Side-chain swaps in a nanobody against a Nostoc DUF4142 protein

The target was a DUF4142 domain-containing protein from Nostoc: MHEVSKQTIETAQKHAQKSIEHSKEVQELGKSLQTDDQIEPEQKERIEAYGETMHEHAQKFEELAHRLIKDPSTDVFSEVVEEHIKVNQAHIEATKEFQKIEPPA

The starting nanobody, numbered sequentially along its chain, was: QVQLVESGGGLVQPGGSLRLSCAASRSIRGINSVGWYRQAPGKERESVASHKVGGPIEYADSVKGRFTISRDNAKNTVYLQMNSLKPEDTAVYYCTTRYLFEEEESWGQGTQVTVSS

Predicted starting complex, target first:
Amino acid sequence: MHEVSKQTIETAQKHAQKSIEHSKEVQELGKSLQTDDQIEPEQKERIEAYGETMHEHAQKFEELAHRLIKDPSTDVFSEVVEEHIKVNQAHIEATKEFQKIEPPA
Amino acid sequence: QVQLVESGGGLVQPGGSLRLSCAASRSIRGINSVGWYRQAPGKERESVASHKVGGPIEYADSVKGRFTISRDNAKNTVYLQMNSLKPEDTAVYYCTTRYLFEEEESWGQGTQVTVSS
């Protein structure tokens, strides 16, 4: 059984904590926009859905990153990477939604 | 890259009021935090008011109860309402924003506020 390095574990922990913070910021901004009459209801729903998805996977990422401390196997690390990728995918989709919001001419 | 333009500064007598505006070149719907800073001649820049979405509004002790930060997404503008102005409020006031997916704050060029008899 191969073990991942201490540096890899530390990096995973830092990225997981950052992912949690970013997902919470997406959710809070999405909440603040729910009463904005100039944003289409469907866009509000997509923002909320991507924020929820991002947070869900960020929580799993953090859980697995903590598990990696106790079991630094490449099998656990593979699960960490899978959840990190899902967080990043949701982050990209949330970014696209916010970029569609245009300033006044 | 966002451009921020402050306006609404000027000369005012003690006890007067001013409302500063900060117009943004990008939709402010995407900002995670907004703030106002000021710098008087020969002094360090100081935070006057700030608001991170989801958190409490923070004010400097010297302005609590007199200044109010706000925003209007539809007008794409951030505001600082300044009441009961004092000579010590004289400074250049700067608007700052940080957008959700960016690490750096953006700053305007500032607007002069002068409180004098």

All structures and binding outcomes described here came from computational prediction rather than measurement.

The first round made the swap Gly54His in the nanobody's CDR2, and predicted affinity fell. Glycine had only grazed target Glu28, and the histidine variant could not be placed reliably on the target. A bulky ring may have been hard to accommodate in this version of the binder.

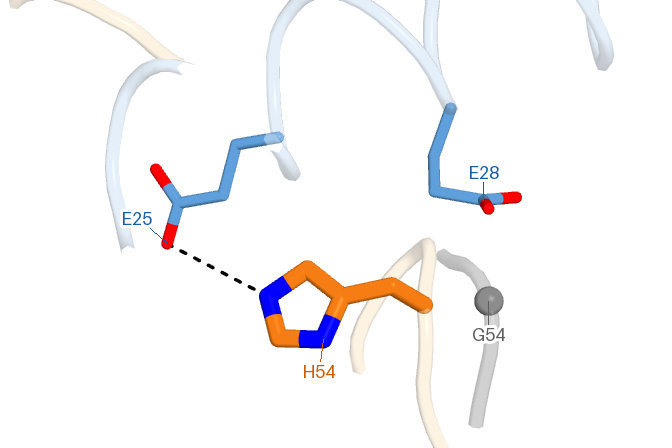
Gly54His near target Glu25 and Glu28, with the old side chain in gray, the new one in orange and target residues in blue. In every panel, a dashed line is a polar contact in that particular model; a bond that most other predictions lack is treated as absent in the text.

In round two, Ile31Tyr in CDR1 gave a design predicted to bind more weakly than the incumbent, still the starting sequence. Isoleucine had made only marginal contact with target Leu29, and with tyrosine the complex became uncertain. So little contact was at stake that the larger ring may instead have disturbed the loop itself.

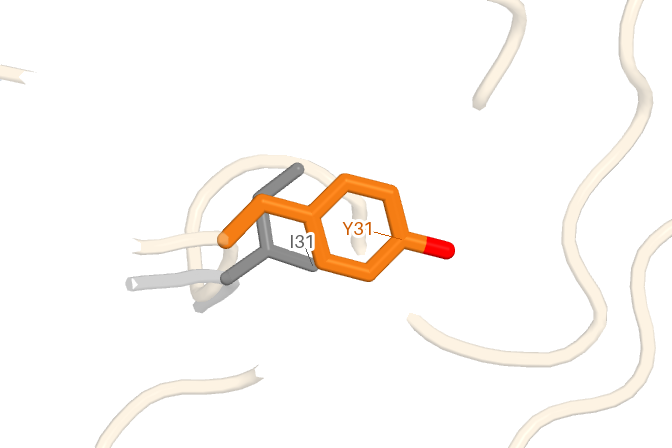
Ile31Tyr, with no target residue close enough to be drawn.

Round three introduced Arg29Ser, also in CDR1, and predicted binding was reduced. The arginine had lain against target Leu33, Asp36, Ile39 and Ile101, forming a salt bridge with Asp36 and a hydrogen bond to Gln38. Serine has neither the reach nor the charge for that role, which probably explains why no dependable binding arrangement emerged.

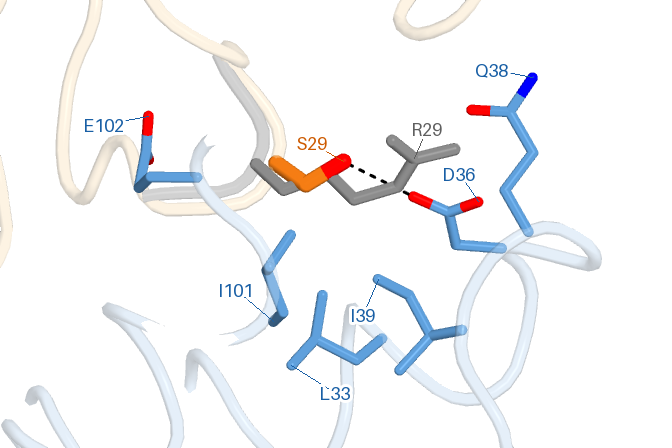
Arg29Ser with target Leu33, Asp36, Gln38, Ile39, Ile101 and Glu102.

With Leu100Phe in CDR3, round four, predicted affinity decreased. Leucine had nestled against target Glu25, Val26, Leu29 and Phe98, a largely hydrophobic helical surface. Phenylalanine is also hydrophobic, yet its position on the target was left unresolved, suggesting that a rigid, flat ring suited this spot less well than a branched chain.

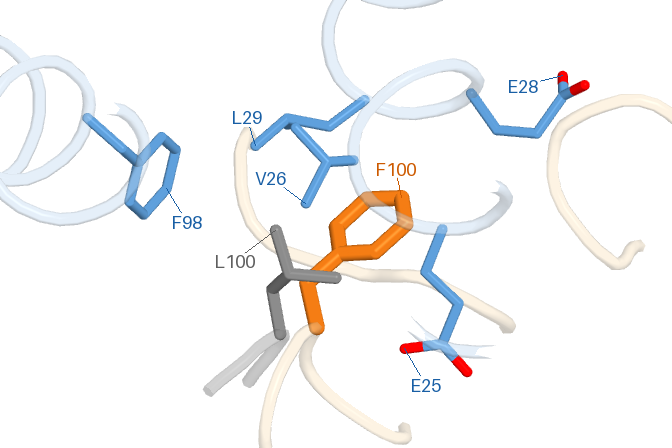
Leu100Phe with target Glu25, Val26, Glu28, Leu29 and Phe98.

Round five tested Ser27Asn in CDR1, and predicted binding was essentially unchanged. Serine had rested on target Ile101. Asparagine kept that contact, reached target Glu102 and Pro103, and hydrogen bonded to the backbone of Ile101 and Glu102. Such bonds may do little more than replace bonds to water. The incumbent kept its serine.

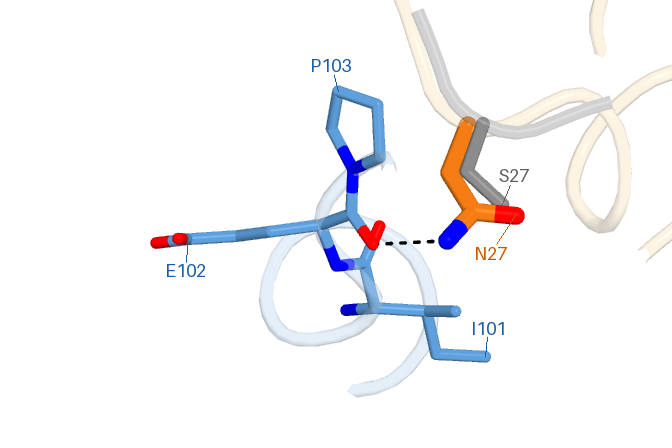
Ser27Asn with target Ile101, Glu102 and Pro103.

Round six made Glu102Asp in the binder's CDR3, and predicted affinity stayed about the same. Neither acid made a lasting contact with the target, so shortening the side chain while keeping its charge presumably altered little. The swap was not retained.

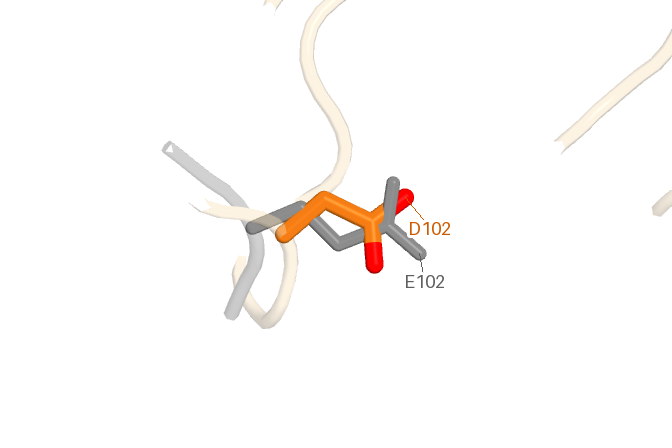
Binder swap Glu102Asp, with no target residue close enough to be drawn.

In round seven, Asn32Ala in CDR1 was predicted to bind more tightly. Alanine sat against target Glu25 as asparagine had, while the salt bridge from binder Lys52 to that glutamate was lost. The contacts alone did not explain the gain, though a methyl group may fit here more easily than an amide that needs hydrogen-bonding partners. This design became the incumbent.

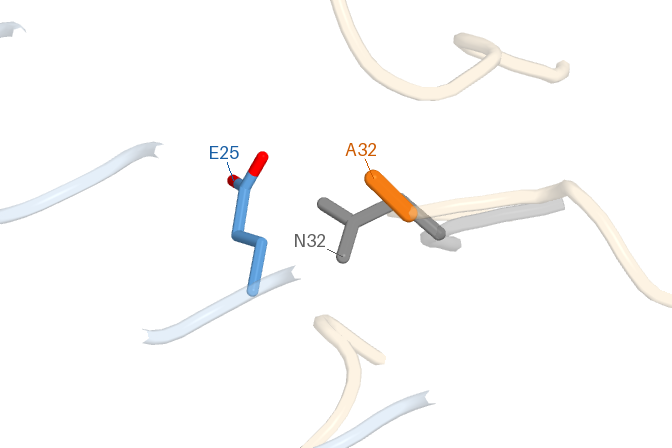
Asn32Ala with target Glu25.

Round eight added Ile31Val, and predicted affinity rose. Valine, like isoleucine, only brushed target Leu29, so no new contact accounted for the result. Together with the earlier tyrosine, it suggested that this CDR1 position preferred a compact side chain, perhaps for the sake of loop shape. Val31 was carried forward with Ala32.

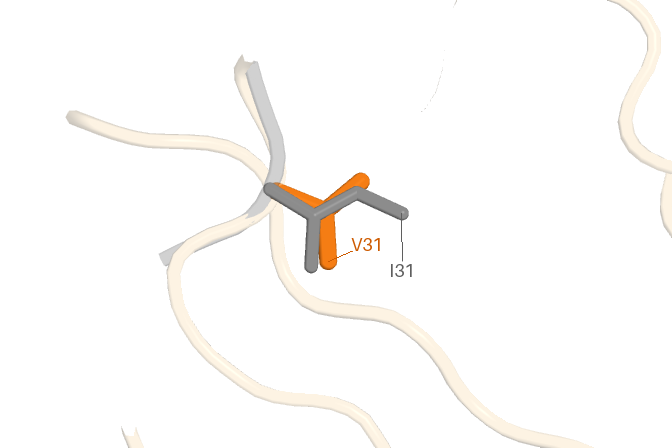
Ile31Val, with no target residue close enough to be drawn.

Round nine applied Gly54His to the new incumbent, and predicted affinity fell steeply. The glycine's faint contact with target Glu28 again gave way to an uncertain complex. Val31 and Ala32 had evidently not been enough to make histidine acceptable.

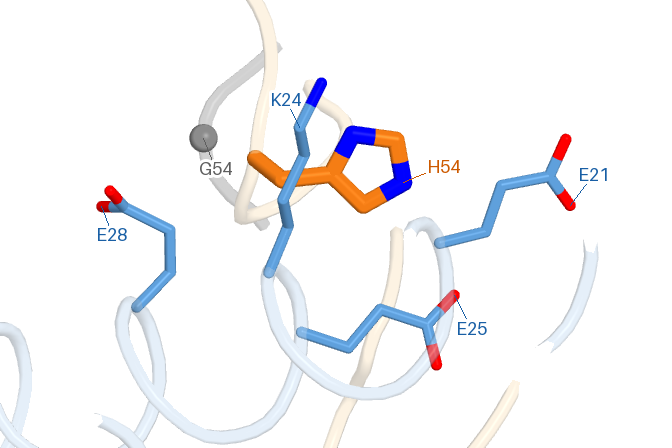
Gly54His with target Glu21, Lys24, Glu25 and Glu28.

The Arg29Ile design of round ten was expected to be a much weaker binder. Isoleucine could in principle match the hydrophobic target residues Leu33, Ile39 and Ile101, but it cannot reproduce arginine's bonds to Asp36 and Gln38. No convincing complex was obtained, implying that hydrophobic character alone was insufficient.

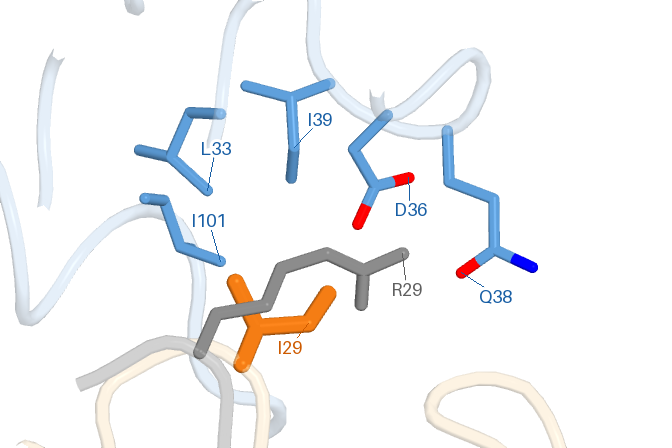
Arg29Ile with target Leu33, Asp36, Gln38, Ile39 and Ile101.

Round eleven brought Arg98Asn in CDR3, and predicted binding was greatly reduced. The arginine had formed a salt bridge with target Glu25, whereas the shorter, neutral asparagine left the binder without a well-defined placement. Pairing that acid with a long, positively charged side chain appeared to be important.

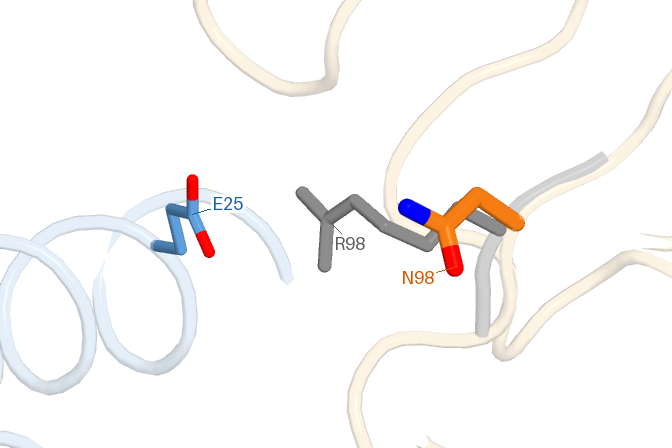
Arg98Asn with target Glu25.

After Ala32His in round twelve, predicted affinity decreased sharply. Alanine had fitted against target Glu25, and the histidine variant could not be positioned with any certainty. With alanine ahead of both asparagine and histidine, the simplest inference was that space here was limited.

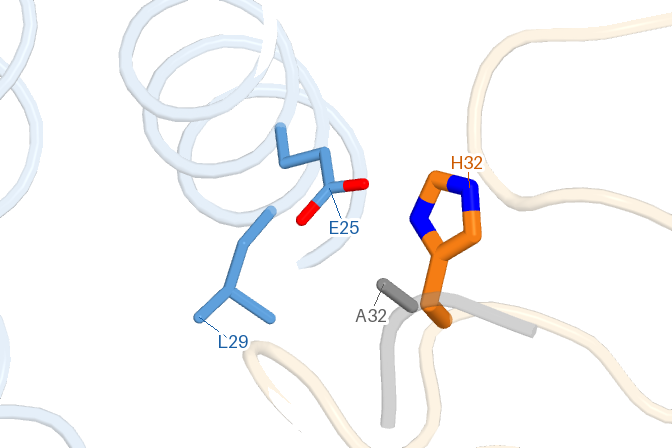
Ala32His with target Glu25 and Leu29.

In round thirteen, Gly30Ala in CDR1 increased predicted affinity. Glycine had been at the edge of contact with target Leu29 and Phe98, and alanine now settled against Phe98. The added methyl group offered a nonpolar partner to the aromatic ring and may also have stiffened the loop. Ala30 joined Val31 and Ala32 in the incumbent.

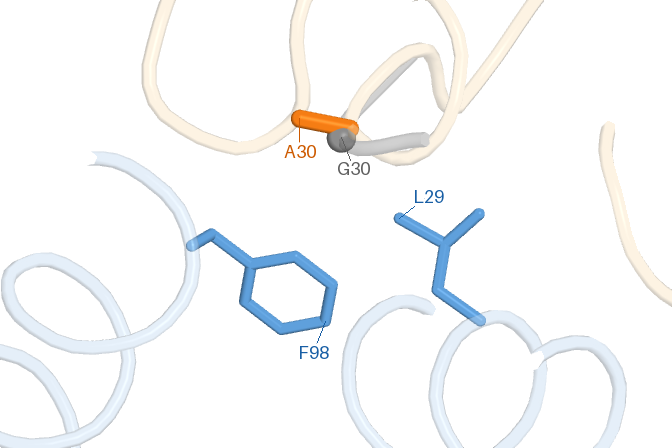
Gly30Ala with target Leu29 and Phe98.

Round fourteen returned to Gly54His, and predicted binding was about level with the incumbent's. Where glycine had skimmed target Glu28, histidine lay along Glu21, Lys24, Glu25 and Glu28. Meanwhile, binder Phe101 in CDR3 lost contact with target Val26 and His91 and picked up Gln99, so gains and losses may have cancelled. Only Ala30 distinguished this design from that of round nine, showing how a swap's predicted effect could depend on another loop. Glycine stayed.

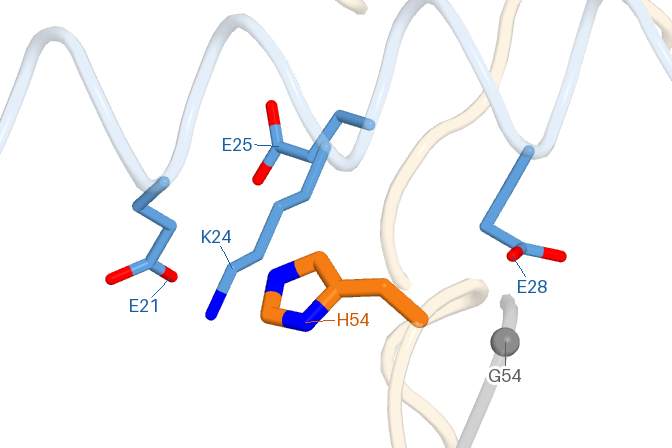
Gly54His in the Ala30 design, with target Glu21, Lys24, Glu25 and Glu28.

Round fifteen repeated Arg29Ser on this incumbent, and the design was predicted to bind far more weakly. Without the arginine's salt bridge to target Asp36, its hydrogen bond to Gln38 and its nonpolar contacts, the complex was again poorly defined. The neighboring CDR1 swaps had apparently not made it dispensable.

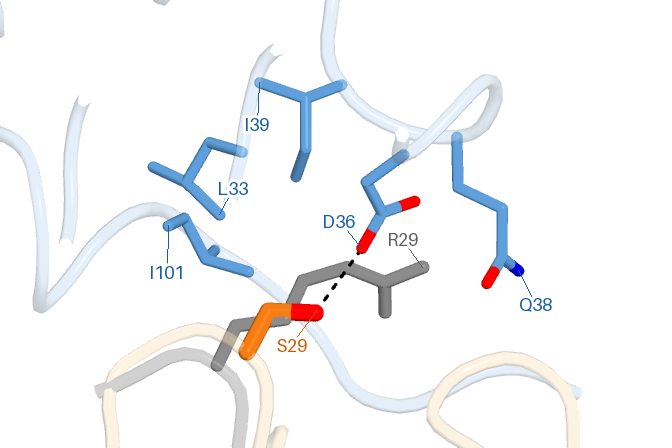
Arg29Ser with target Leu33, Asp36, Gln38, Ile39 and Ile101.

Round sixteen made Val53Trp in CDR2, and predicted affinity dropped heavily. Valine had sat against target Glu28 and Leu29 on the face of a helix. Tryptophan yielded no trustworthy arrangement, perhaps because its double ring needed more room than that surface allowed.

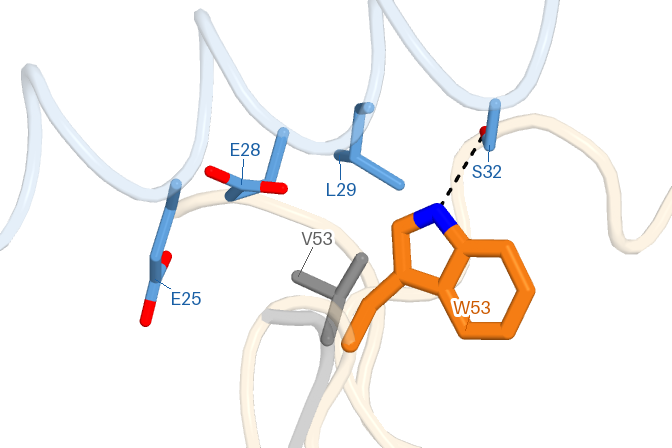
Val53Trp with target Glu25, Glu28, Leu29 and Ser32.

With Val53Tyr in round seventeen, predicted binding was strongly reduced. Valine's contacts with target Glu28 and Leu29 were once more exchanged for an unresolved complex. That both aromatic residues fared poorly pointed to excess bulk as the likely cause.

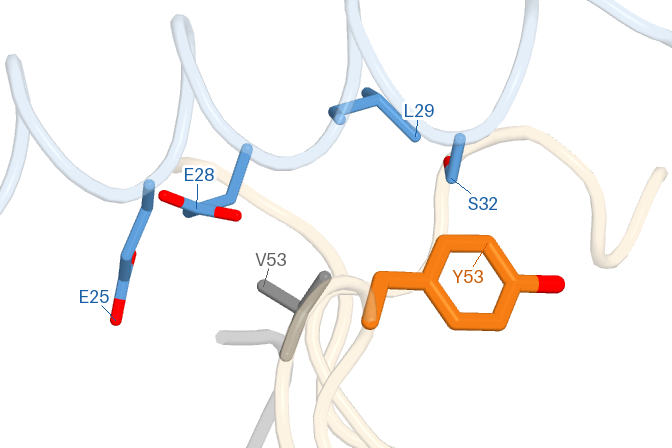
Val53Tyr with target Glu25, Glu28, Leu29 and Ser32.

Round eighteen tested Arg29Val, which was expected to be a far weaker binder. Short and uncharged, valine could not be expected to span target Leu33, Ile39 and Ile101 while bonding to Asp36 and Gln38, and its placement remained uncertain. Like serine and isoleucine, it suggested that the site called for both length and a charged tip.

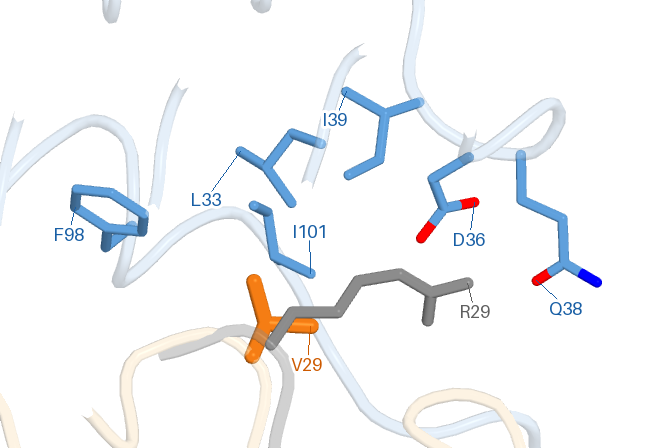
Arg29Val with target Leu33, Asp36, Gln38, Ile39, Phe98 and Ile101.

The best design overall was the incumbent from round thirteen, carrying Gly30Ala, Ile31Val and Asn32Ala: QVQLVESGGGLVQPGGSLRLSCAASRSIRAVASVGWYRQAPGKERESVASHKVGGPIEYADSVKGRFTISRDNAKNTVYLQMNSLKPEDTAVYYCTTRYLFEEEESWGQGTQVTVSS

It was predicted to bind much more tightly than the starting nanobody, although confidence in its modelled interface was only moderate. That model again showed the salt bridge from binder Lys52 to target Glu25, along with one from binder Glu103 to target Lys18 that the starting model had lacked.

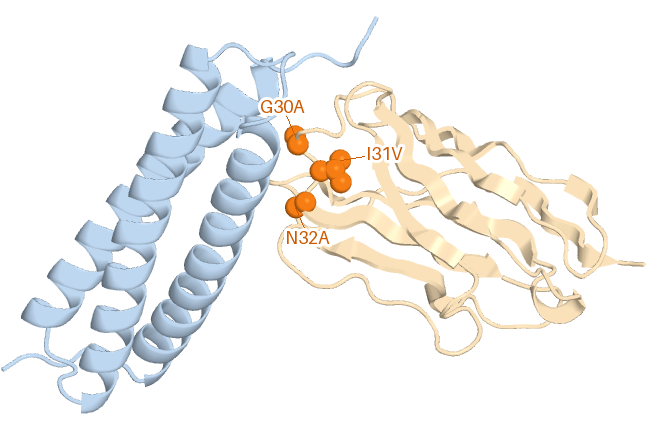
The whole final complex, with the target in pale blue, the binder in pale orange and the side chains that differ from the start as orange spheres.

For this target, the predictions favored long, positively charged side chains opposite its acids: binder Arg29 for Asp36 and the surrounding Gln38, Leu33, Ile39 and Ile101, and binder Arg98 for Glu25. They also favored modest aliphatic residues against the helices, with binder Leu100 on Val26, Leu29 and Phe98, and binder Val53 on Glu28 and Leu29. Binder Phe101 covered target Val26, His91, Ala94 and Thr95, but like Lys52 and Glu103 it was never swapped, so its contribution remained untested.

In CDR1, the predictions preferred small nonpolar residues: Ala30 against target Phe98, Val31 beside it, and Ala32 against target Glu25. They argued against replacing either of the two arginines with a shorter neutral residue and against putting aromatic rings at binder positions 31, 32, 53 or 100. Extra contacts from Asn27 or His54 brought no predicted benefit, and His54 was tolerated only once Ala30 was present.